Client: The target is a DUF4333 domain-containing protein from Gordonia phthalatica: MAGGAASIALLAGCSMTSEISQENLQKEVSAKMTPKLGQIDEVVCEGGLEAKVDATQKCKLKTSGMWREATVTATEVDGDNVKFNINVPPGTTTPPSE

The starting nanobody, numbered sequentially, is: QVQLVESGGGLVQPGGSLRLSCVDSRSLVSIKDLNWYRQAPGKERELVAALLTSGSTYYADSVKGRFTISRDNAKNTVYLQMRDLKPEDTAVYYCNLDDENDFWYGPWGQGTQVTVSS

Predicted structure:
């Protein structure tokens, strides 16, 4: 393998933070929606949420034995702090893909 | 954005009581959803109580009947009254405020430590 351990200093990206991780996003969606929807058995997001206004992420929530789709949208960014909207339209959806 | 200062933690014996306070310097307590979270050592942060602007409350099963969330709008303060404390309630407690359908991820401040042991 020719790619030795030499680290090349990469230029910092344009953002001071990159995203809320998929794991943390799933936990936060569960916590924030539980007081509103009742017990949530599982949240599965397709990824994290970029810390950038208007970034979106699709998630699915399992409640009462059924899956519902949720769209998370970043609405405000303040450093590592992200304000986000969670929209859960009516209707059910299929279970998440792996 | 909102500046929140938690206080009221301490060391208490099992069965004891504490009242946590969270002061909001921007006076938004009356118009926001209010939350208390806790994080025990080696555990994930969990929602403990919520008081929605509608007046509806939520409590985690582990604290129902022992904890009460409230607000005092004149003092810009959120309270968490904890009674019949147990060792498993040992954690750092955090408050935060949310809009009706818009939520904050962070900032998580220093919180206030509650330790329940003999």
């Amino acid at each position: 393998m020719a790619g030795g351990a030499a680290s090349i200093a990469l230029l910092a990206g344009c953002s001071m933070t990159s995203e809320i991780s998929q794991e943390n996003l799933q936990k936060e969606v569960s916590a924030k929606m539980t007081p509103k929807l009742g017990q949530i058995d599982e949240v599965v997001c397709e990824g994290g949420l970029e810390a950038k206004v208007d970034a979106t992420q699709k998630c699915k929530l399992k409640t009462s034995g059924m899956w519902r789709e949720a769209t998370v949208t970043a609405t405000e960014v303040d450093g590592d702090n992200v304000k986000f909207n969670i929209n859960v339209p009516p209707g059910t959806t299929t279970p998440p893909s792996e | 954005q909102v500046q929140l200062v938690e206080s009221g933690g301490g060391l208490v014996q099992p069965g004891g009581s504490l009242r946590l306070s969270c002061v909001d310097s921007r006076s938004l307590v009356s118009i926001k959803d209010l939350n208390w979270y806790r994080q025990a050592p080696g555990k994930e942060r969990e929602l403990v109580a919520a008081l929605l602007t509608s007046g509806s409350t939520y409590y985690a099963d582990s604290v129902k009947g022992r904890f009460t969330i409230s607000r005092d709008n004149a003092k810009n303060t959120v309270y968490l009254q904890m009674r019949d404390l147990k060792p498993e309630d040992t954690a750092v407690y955090y408050c935060n405020l949310d809009d009706e359908n818009d939520f904050w991820y962070g900032p998580w401040g220093q919180g206030t430590q509650v330790t329940v042991s003999s």

Consultant: All structures and binding effects here are computed predictions, not laboratory measurements.

Client: Tyr58→Leu with Tyr105→Ala in the binder: good idea or bad for binding?

Consultant: Bad; predicted binding drops sharply. Tyr58 in CDR2 rests on the target's Thr34 and Pro35. Tyr105 in CDR3 covers target Ile20, Asn24, Glu28 and Phe84 and hydrogen-bonds to Asn24. With both rings gone, no reliable complex emerges, though either loss could be responsible.

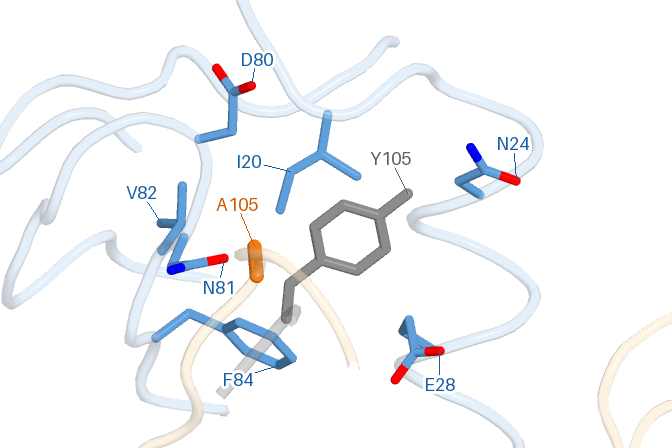
Tyr105→Ala overlaid on the earlier pose near target Ile20, Asn24 and Phe84, with the old side chain gray, the new orange and target residues blue. Here and below, any dashes link polar atoms that lie close in one sampled model; the text goes by what most predictions agree on, which may be fewer bonds.

Client: Is the Asn96→Val, Pro107→Val variant a poorer binder than the starting design?

Consultant: No, it is predicted to be better, and becomes the current lead. Both CDR3 positions keep their partners: 96 grazes the target's Lys32, and 107 leans on its Asn81. Binder Asp102 gains packing against target Asn85, while Leu47 and Asp98 lose some. These shifts don't clearly explain the gain.

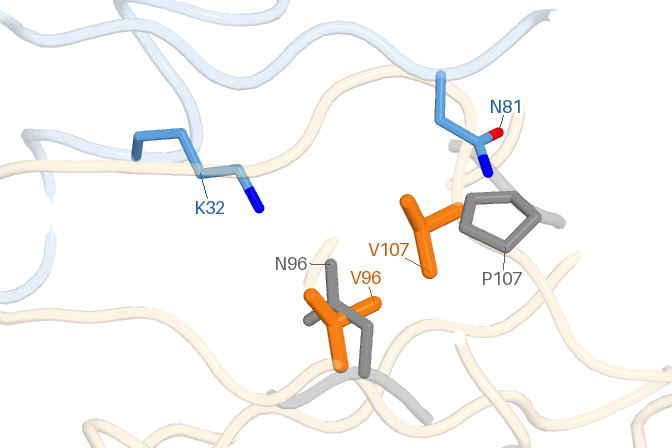
Asn96→Val and Pro107→Val beside target Lys32 and Asn81.

Client: Is Leu52→Glu with Gly106→Leu worse at binding than the current lead?

Consultant: Yes, it is predicted to be worse. In CDR2, Glu52 keeps leucine's contact with target Pro35 and adds a salt bridge to Lys36. In CDR3, Leu106 presses on target Asn81, which glycine only brushed, and Val107 moves to target Asp80. The loop may be crowded, offsetting the new charge pair.

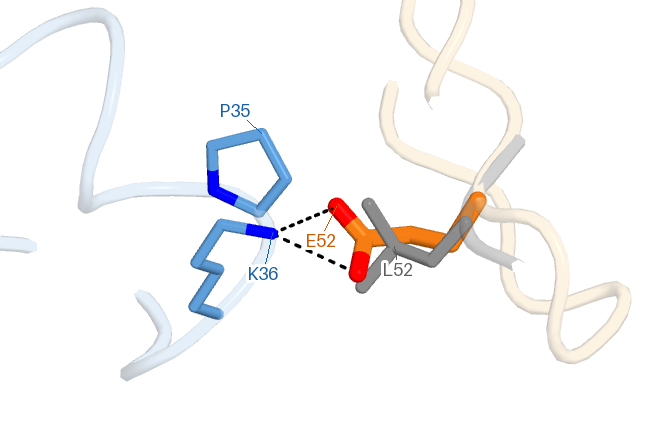
Leu52→Glu beside target Pro35 and Lys36.

Client: Which better describes Val107→Pro: a stronger binder or a weaker one?

Consultant: A much weaker one, as modelled. Proline hardly reaches the target's Asn81, and binder Asp102 loses its packing against Asn85. Val96 is still present, so this reversal isolates the value of Val107. Proline's constrained backbone may seat the loop less well.

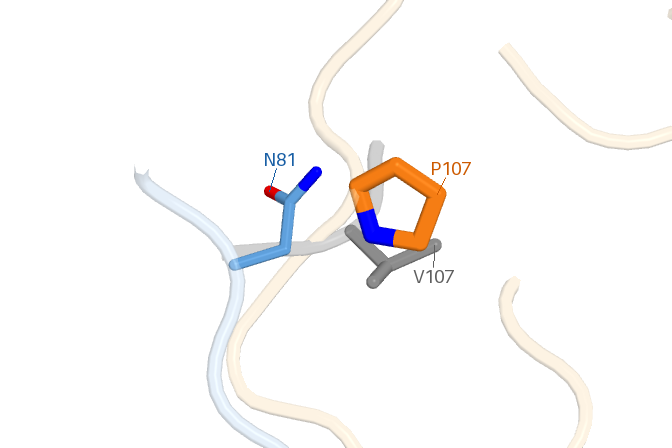
Val107→Pro beside target Asn81.

Client: What would you expect Asp98→Ser with Asp99→Phe to do to binding?

Consultant: Probably nothing, so the current lead stays. These CDR3 aspartates form salt bridges with the target's Lys32 and Lys83 respectively, and neither replacement keeps a steady contact. Exposed charge pairs often contribute little because water competes for them. A new hydrogen bond from binder Asn101 to target Lys36 may also compensate.

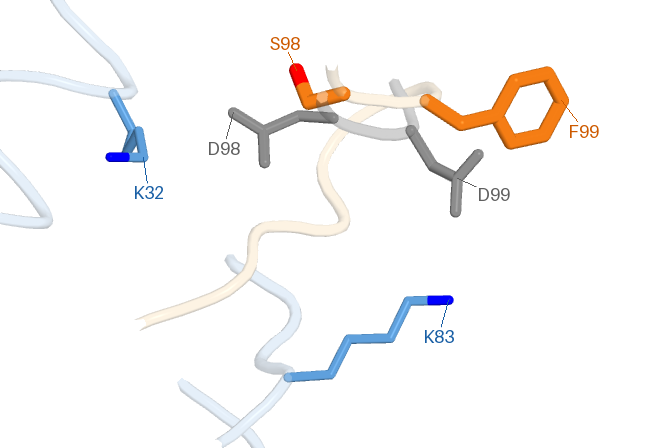
Asp98→Ser and Asp99→Phe near target Lys32 and Lys83.

Client: Does Leu52→Phe with Gly106→Tyr favour binding or disfavour it?

Consultant: It strongly disfavours it in the predictions, which find no dependable arrangement. The binder's Leu52 sits against target Pro35, and Gly106 skims target Asp80 and Asn81. There may be too little room for a ring at one or both sites.

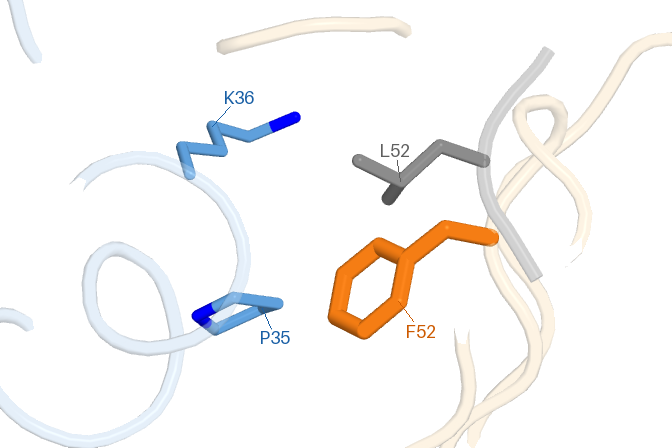
Leu52→Phe near target Pro35 and Lys36.

Client: And Leu52→Tyr with Gly106→Phe: good idea or bad?

Consultant: Bad; computed binding falls steeply, again without a settled complex. Moving the hydroxyl to the ring facing target Pro35 rescues nothing. Bulk or the loss of glycine's flexibility could be responsible, but the two positions always change together.

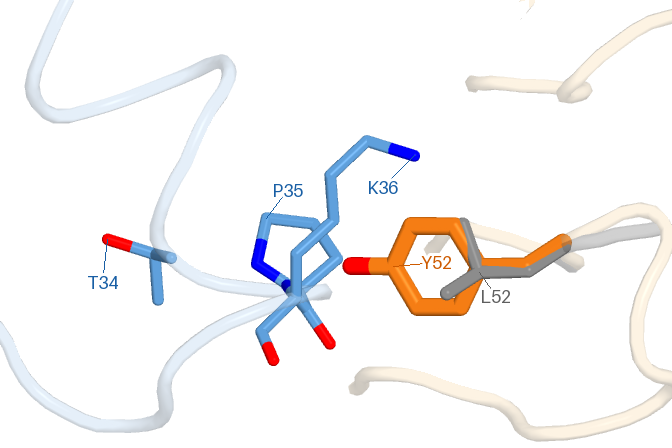
Leu52→Tyr overlaid on the earlier pose near target Thr34, Pro35 and Lys36.

Client: Is the Asp102→Leu, Phe103→Leu variant a poorer binder than the current lead?

Consultant: Yes, poorer by prediction. In CDR3, Leu102 still touches target Lys83 and Asn85 but loses aspartate's hydrogen bond to Asn85. Leu103 keeps the backbone pairing with target Phe84 and picks up Glu28, yet gives up Met33, Lys36 and Ile86. It probably fills this space between helix and strand less completely than phenylalanine.

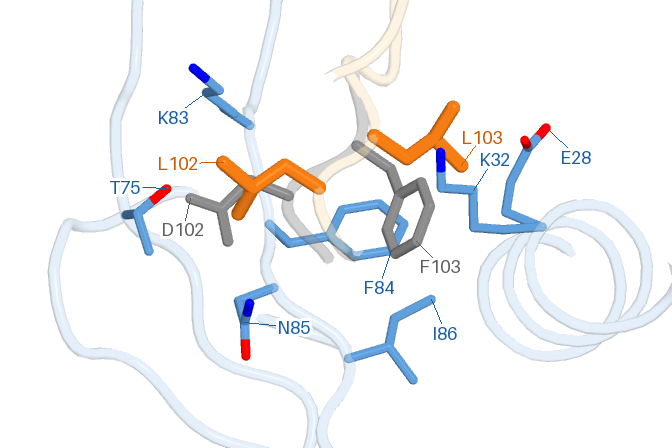
Asp102→Leu and Phe103→Leu among target Glu28, Lys32, Lys83, Phe84, Asn85 and Ile86.

Client: Is Asp33→Tyr worse at binding than the current lead?

Consultant: No, it is predicted to be far better, and becomes the current lead. The CDR1 aspartate offered a salt bridge to target Lys36. Tyrosine instead lies against Pro35 and Lys36 and hydrogen-bonds to the backbone of target Lys32. Binder Asp102 also gains a hydrogen bond to target Thr75. Covering the proline ring and lysine's hydrocarbon stem apparently outweighs pairing charges.

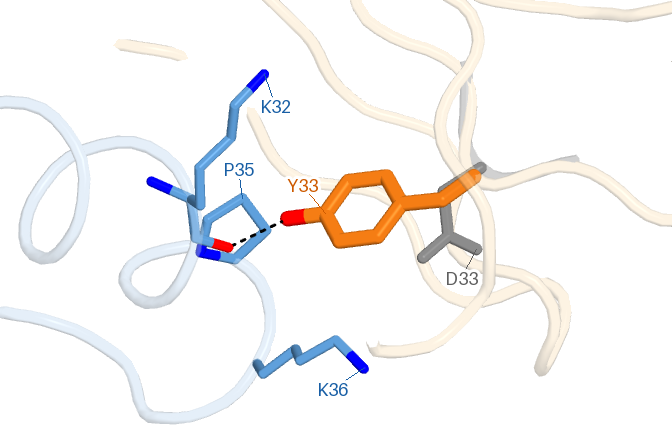
Asp33→Tyr beside target Lys32, Pro35 and Lys36.

Client: Does Asp99→Phe with Trp104→Lys make a stronger binder or a weaker one?

Consultant: A far weaker one in the modelling, with no trustworthy pose. The binder's Trp104, in CDR3, spreads across target Glu76, Asn81, Val82 and Lys83, a surface a thin, charged lysine would cover poorly. Phe99 was tolerated earlier alongside Ser98, so suspicion falls mainly on losing tryptophan.

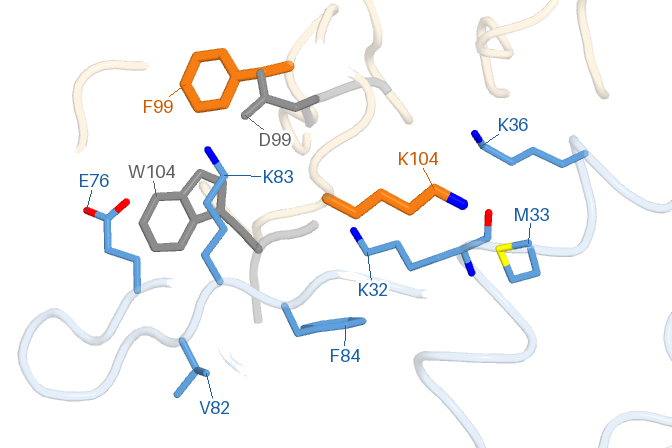
Asp99→Phe and Trp104→Lys overlaid on the earlier pose near target Lys36, Glu76, Val82 and Lys83.

Client: What would you expect from Asn101→Phe with Trp104→Gln?

Consultant: Probably much weaker binding; no convincing complex forms. The binder's Asn101 bonds through its backbone to target Asn85 and Ile86, and phenylalanine might disturb that fit. Glutamine at 104, though uncharged, also lacks tryptophan's broad face.

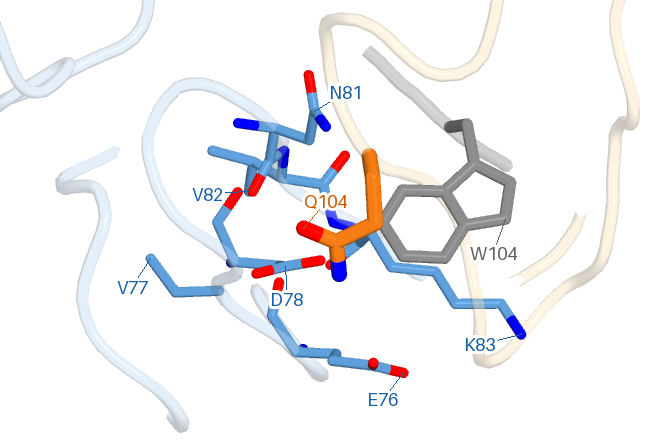
Trp104→Gln overlaid on the earlier pose near target Glu76, Asn81, Val82 and Lys83.

Client: Does Ala50→Phe with Tyr105→Arg favour binding or disfavour it?

Consultant: It is predicted to disfavour it heavily. Phe50 in CDR2 extends beyond target Pro35 to Ala31 and Lys32. Arg105 keeps target Ile20 and the backbone pairing with Val82, but loses Asn24, Glu28 and Phe84. The binder shifts, and its framework Glu44 loses a salt bridge to target Lys27. Crowding at 50 and lost aromatic packing at 105 are both plausible causes.

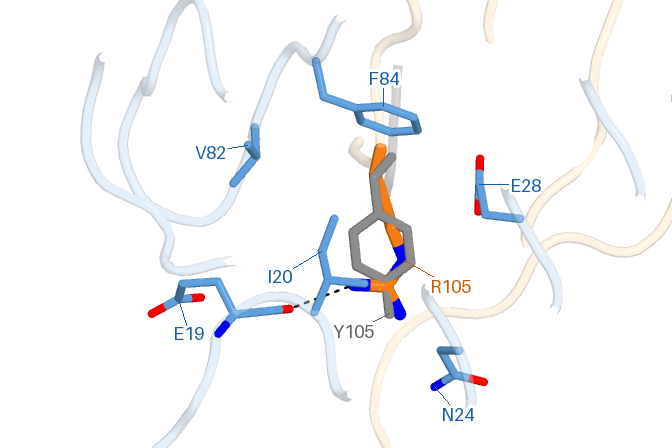
Tyr105→Arg near target Ile20, Asn24, Glu28 and Phe84.

Client: Tyr33→Val with Asn101→Pro: good idea or bad?

Consultant: Bad, with a large predicted drop. Val33 makes no lasting contact, giving up tyrosine's hold on target Lys32, Pro35 and Lys36. Pro101 keeps the bond to target Asn85 but loses the backbone pairing with Ile86, consistent with proline having no amide hydrogen. Binder Glu100 gains a salt bridge to Lys36, apparently too little to compensate.

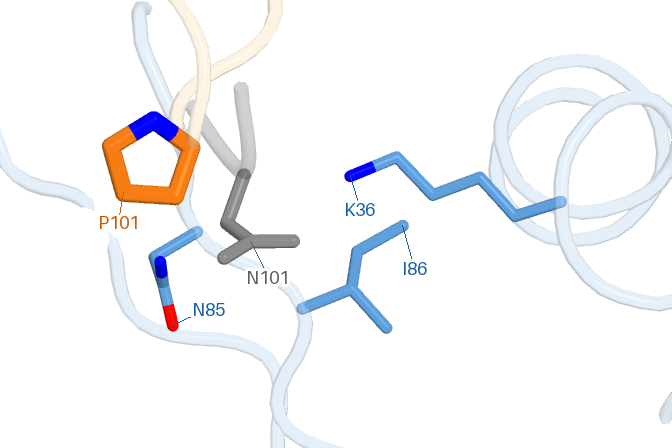
Asn101→Pro near target Lys36, Asn85 and Ile86.

Client: Is the Asp102→Tyr, Val107→Phe variant a poorer binder than the current lead?

Consultant: Yes, it is computed to be poorer. Tyr102 touches target Thr75 and Asn85 but loses aspartate's hydrogen bonds to both. Phe107 trades packing against target Asn81 for a backbone hydrogen bond. Binder Trp108 gains contacts, while Glu100 and Phe103 let go of target Lys36. The added bulk seems to rearrange the loop unprofitably.

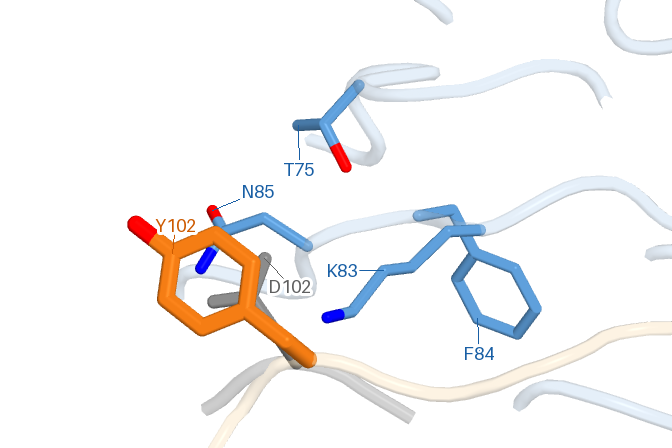
Asp102→Tyr near target Thr75, Lys83 and Asn85.

Client: Is Asp99→Thr with Trp104→Asp worse at binding?

Consultant: Yes, far worse in the predictions, which settle on no pose. Thr99 cannot keep the salt bridge to target Lys83, though that seemed dispensable earlier. More likely, a short aspartate at 104 leaves the target strand uncovered and may repel its Glu76.

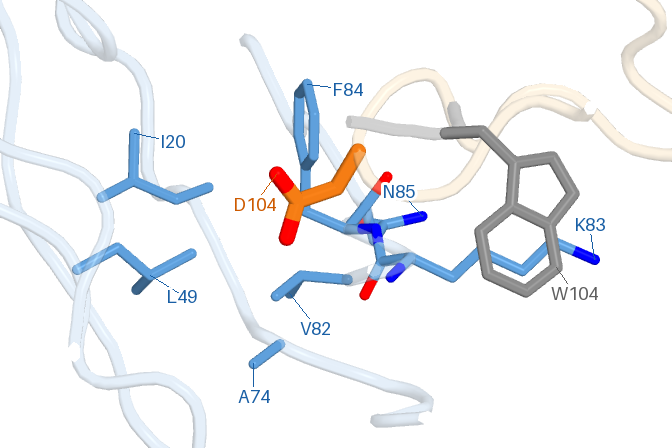
Trp104→Asp overlaid on the earlier pose near target Val82, Lys83 and Phe84.

Client: Is Phe103→Arg with Tyr105→Arg a stronger binder or a weaker one?

Consultant: Much weaker, as predicted, with no credible complex. Both binder rings normally meet target Phe84, with Phe103 also reaching Ile86 and Tyr105 reaching Ile20. Placing positive charges on this hydrophobic patch, near target Lys32 and Lys36, is probably costly.

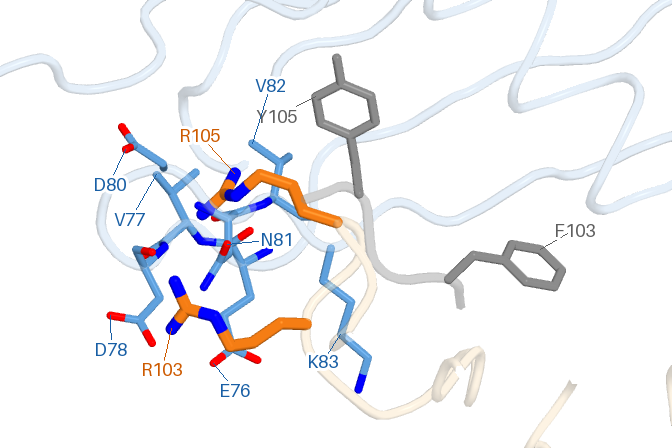
Phe103→Arg and Tyr105→Arg overlaid on the earlier pose near target Glu76, Asn81, Val82 and Lys83.

Client: What would you expect Tyr58→Ile with Glu100→Asp to do?

Consultant: Probably weaken binding greatly; the placement becomes uncertain. Isoleucine lacks the flat ring that Tyr58 lays on target Thr34 and Pro35. Binder Glu100 bonds to target Lys36 through its backbone, which aspartate could in principle also do. That points tentatively to Tyr58.

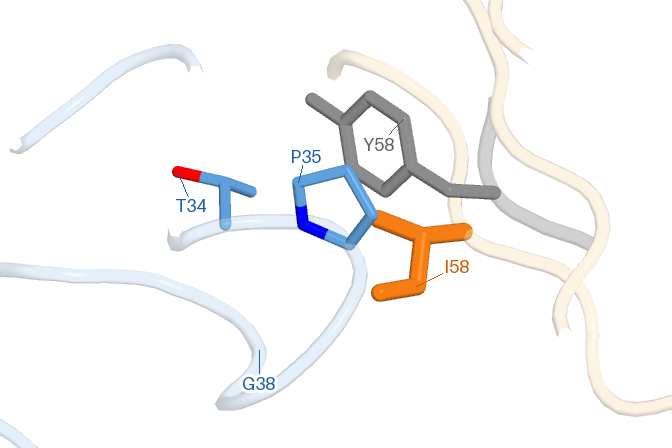
Tyr58→Ile near target Thr34 and Pro35.

Client: Does Phe103→Ile favour binding or disfavour it?

Consultant: It markedly disfavours it in the modelling. Isoleucine keeps target Lys32 and the backbone pairing with Phe84, but moves toward Glu28 and loses Lys36 and Ile86, much as leucine did. Binder Asp102 also loses its bond to target Thr75. This lone replacement suggests that hydrophobicity is insufficient without phenylalanine's reach and shape.

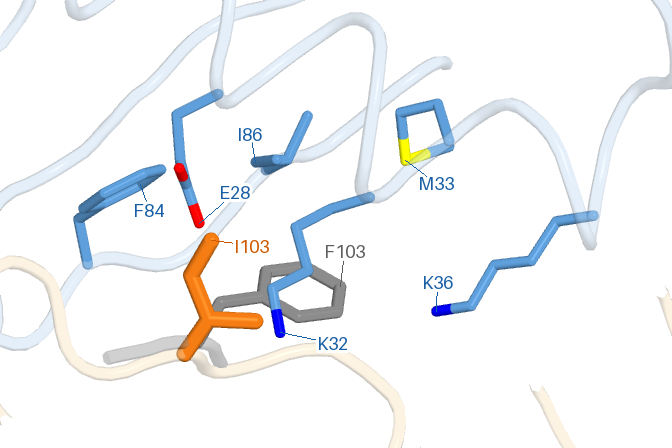
Phe103→Ile among target Glu28, Lys32, Lys36, Phe84 and Ile86.

Client: Which design is best overall?

Consultant: The one carrying Asp33→Tyr, Asn96→Val and Pro107→Val, with a confidently modelled interface and far better predicted binding than the start: QVQLVESGGGLVQPGGSLRLSCVDSRSLVSIKYLNWYRQAPGKERELVAALLTSGSTYYADSVKGRFTISRDNAKNTVYLQMRDLKPEDTAVYYCVLDDENDFWYGVWGQGTQVTVSS

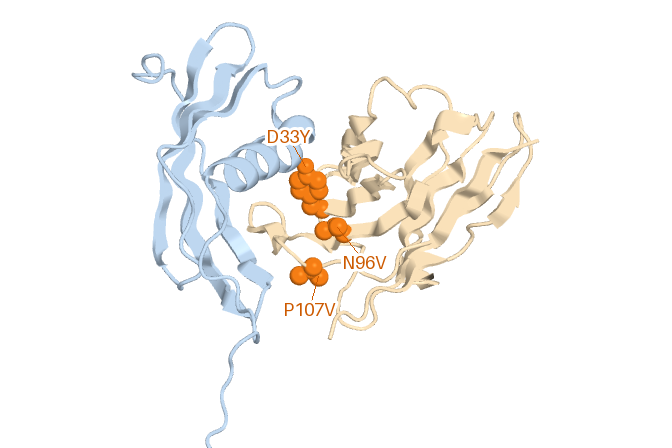
The final complex, with the target pale blue, the binder pale orange and side chains that differ from the start as orange spheres.

Client: What does this target want from a binder?

Consultant: The predictions favour a CDR3 that pairs its backbone with the target strand from Val82 to Ile86 and presents aromatic side chains: Phe103 toward Phe84 and Ile86, Trp104 across Glu76 and Lys83, and Tyr105 toward Ile20 and Asn24. They also favour Tyr33 over the target's Pro35 and Lys36, and Val107 against its Asn81.

With less certainty, since these changed only in pairs, they favour keeping binder Tyr58 beside the target helix, a small hydrogen-bonding Asp102, and the compact Ala50, Leu52 and Gly106. The salt bridges from binder Asp98 and Asp99 appear negotiable. The predictions argue against proline at 107 and probably 101, extra bulk at 50, 52 or 106, and trading the interface's aromatic rings for smaller or charged side chains.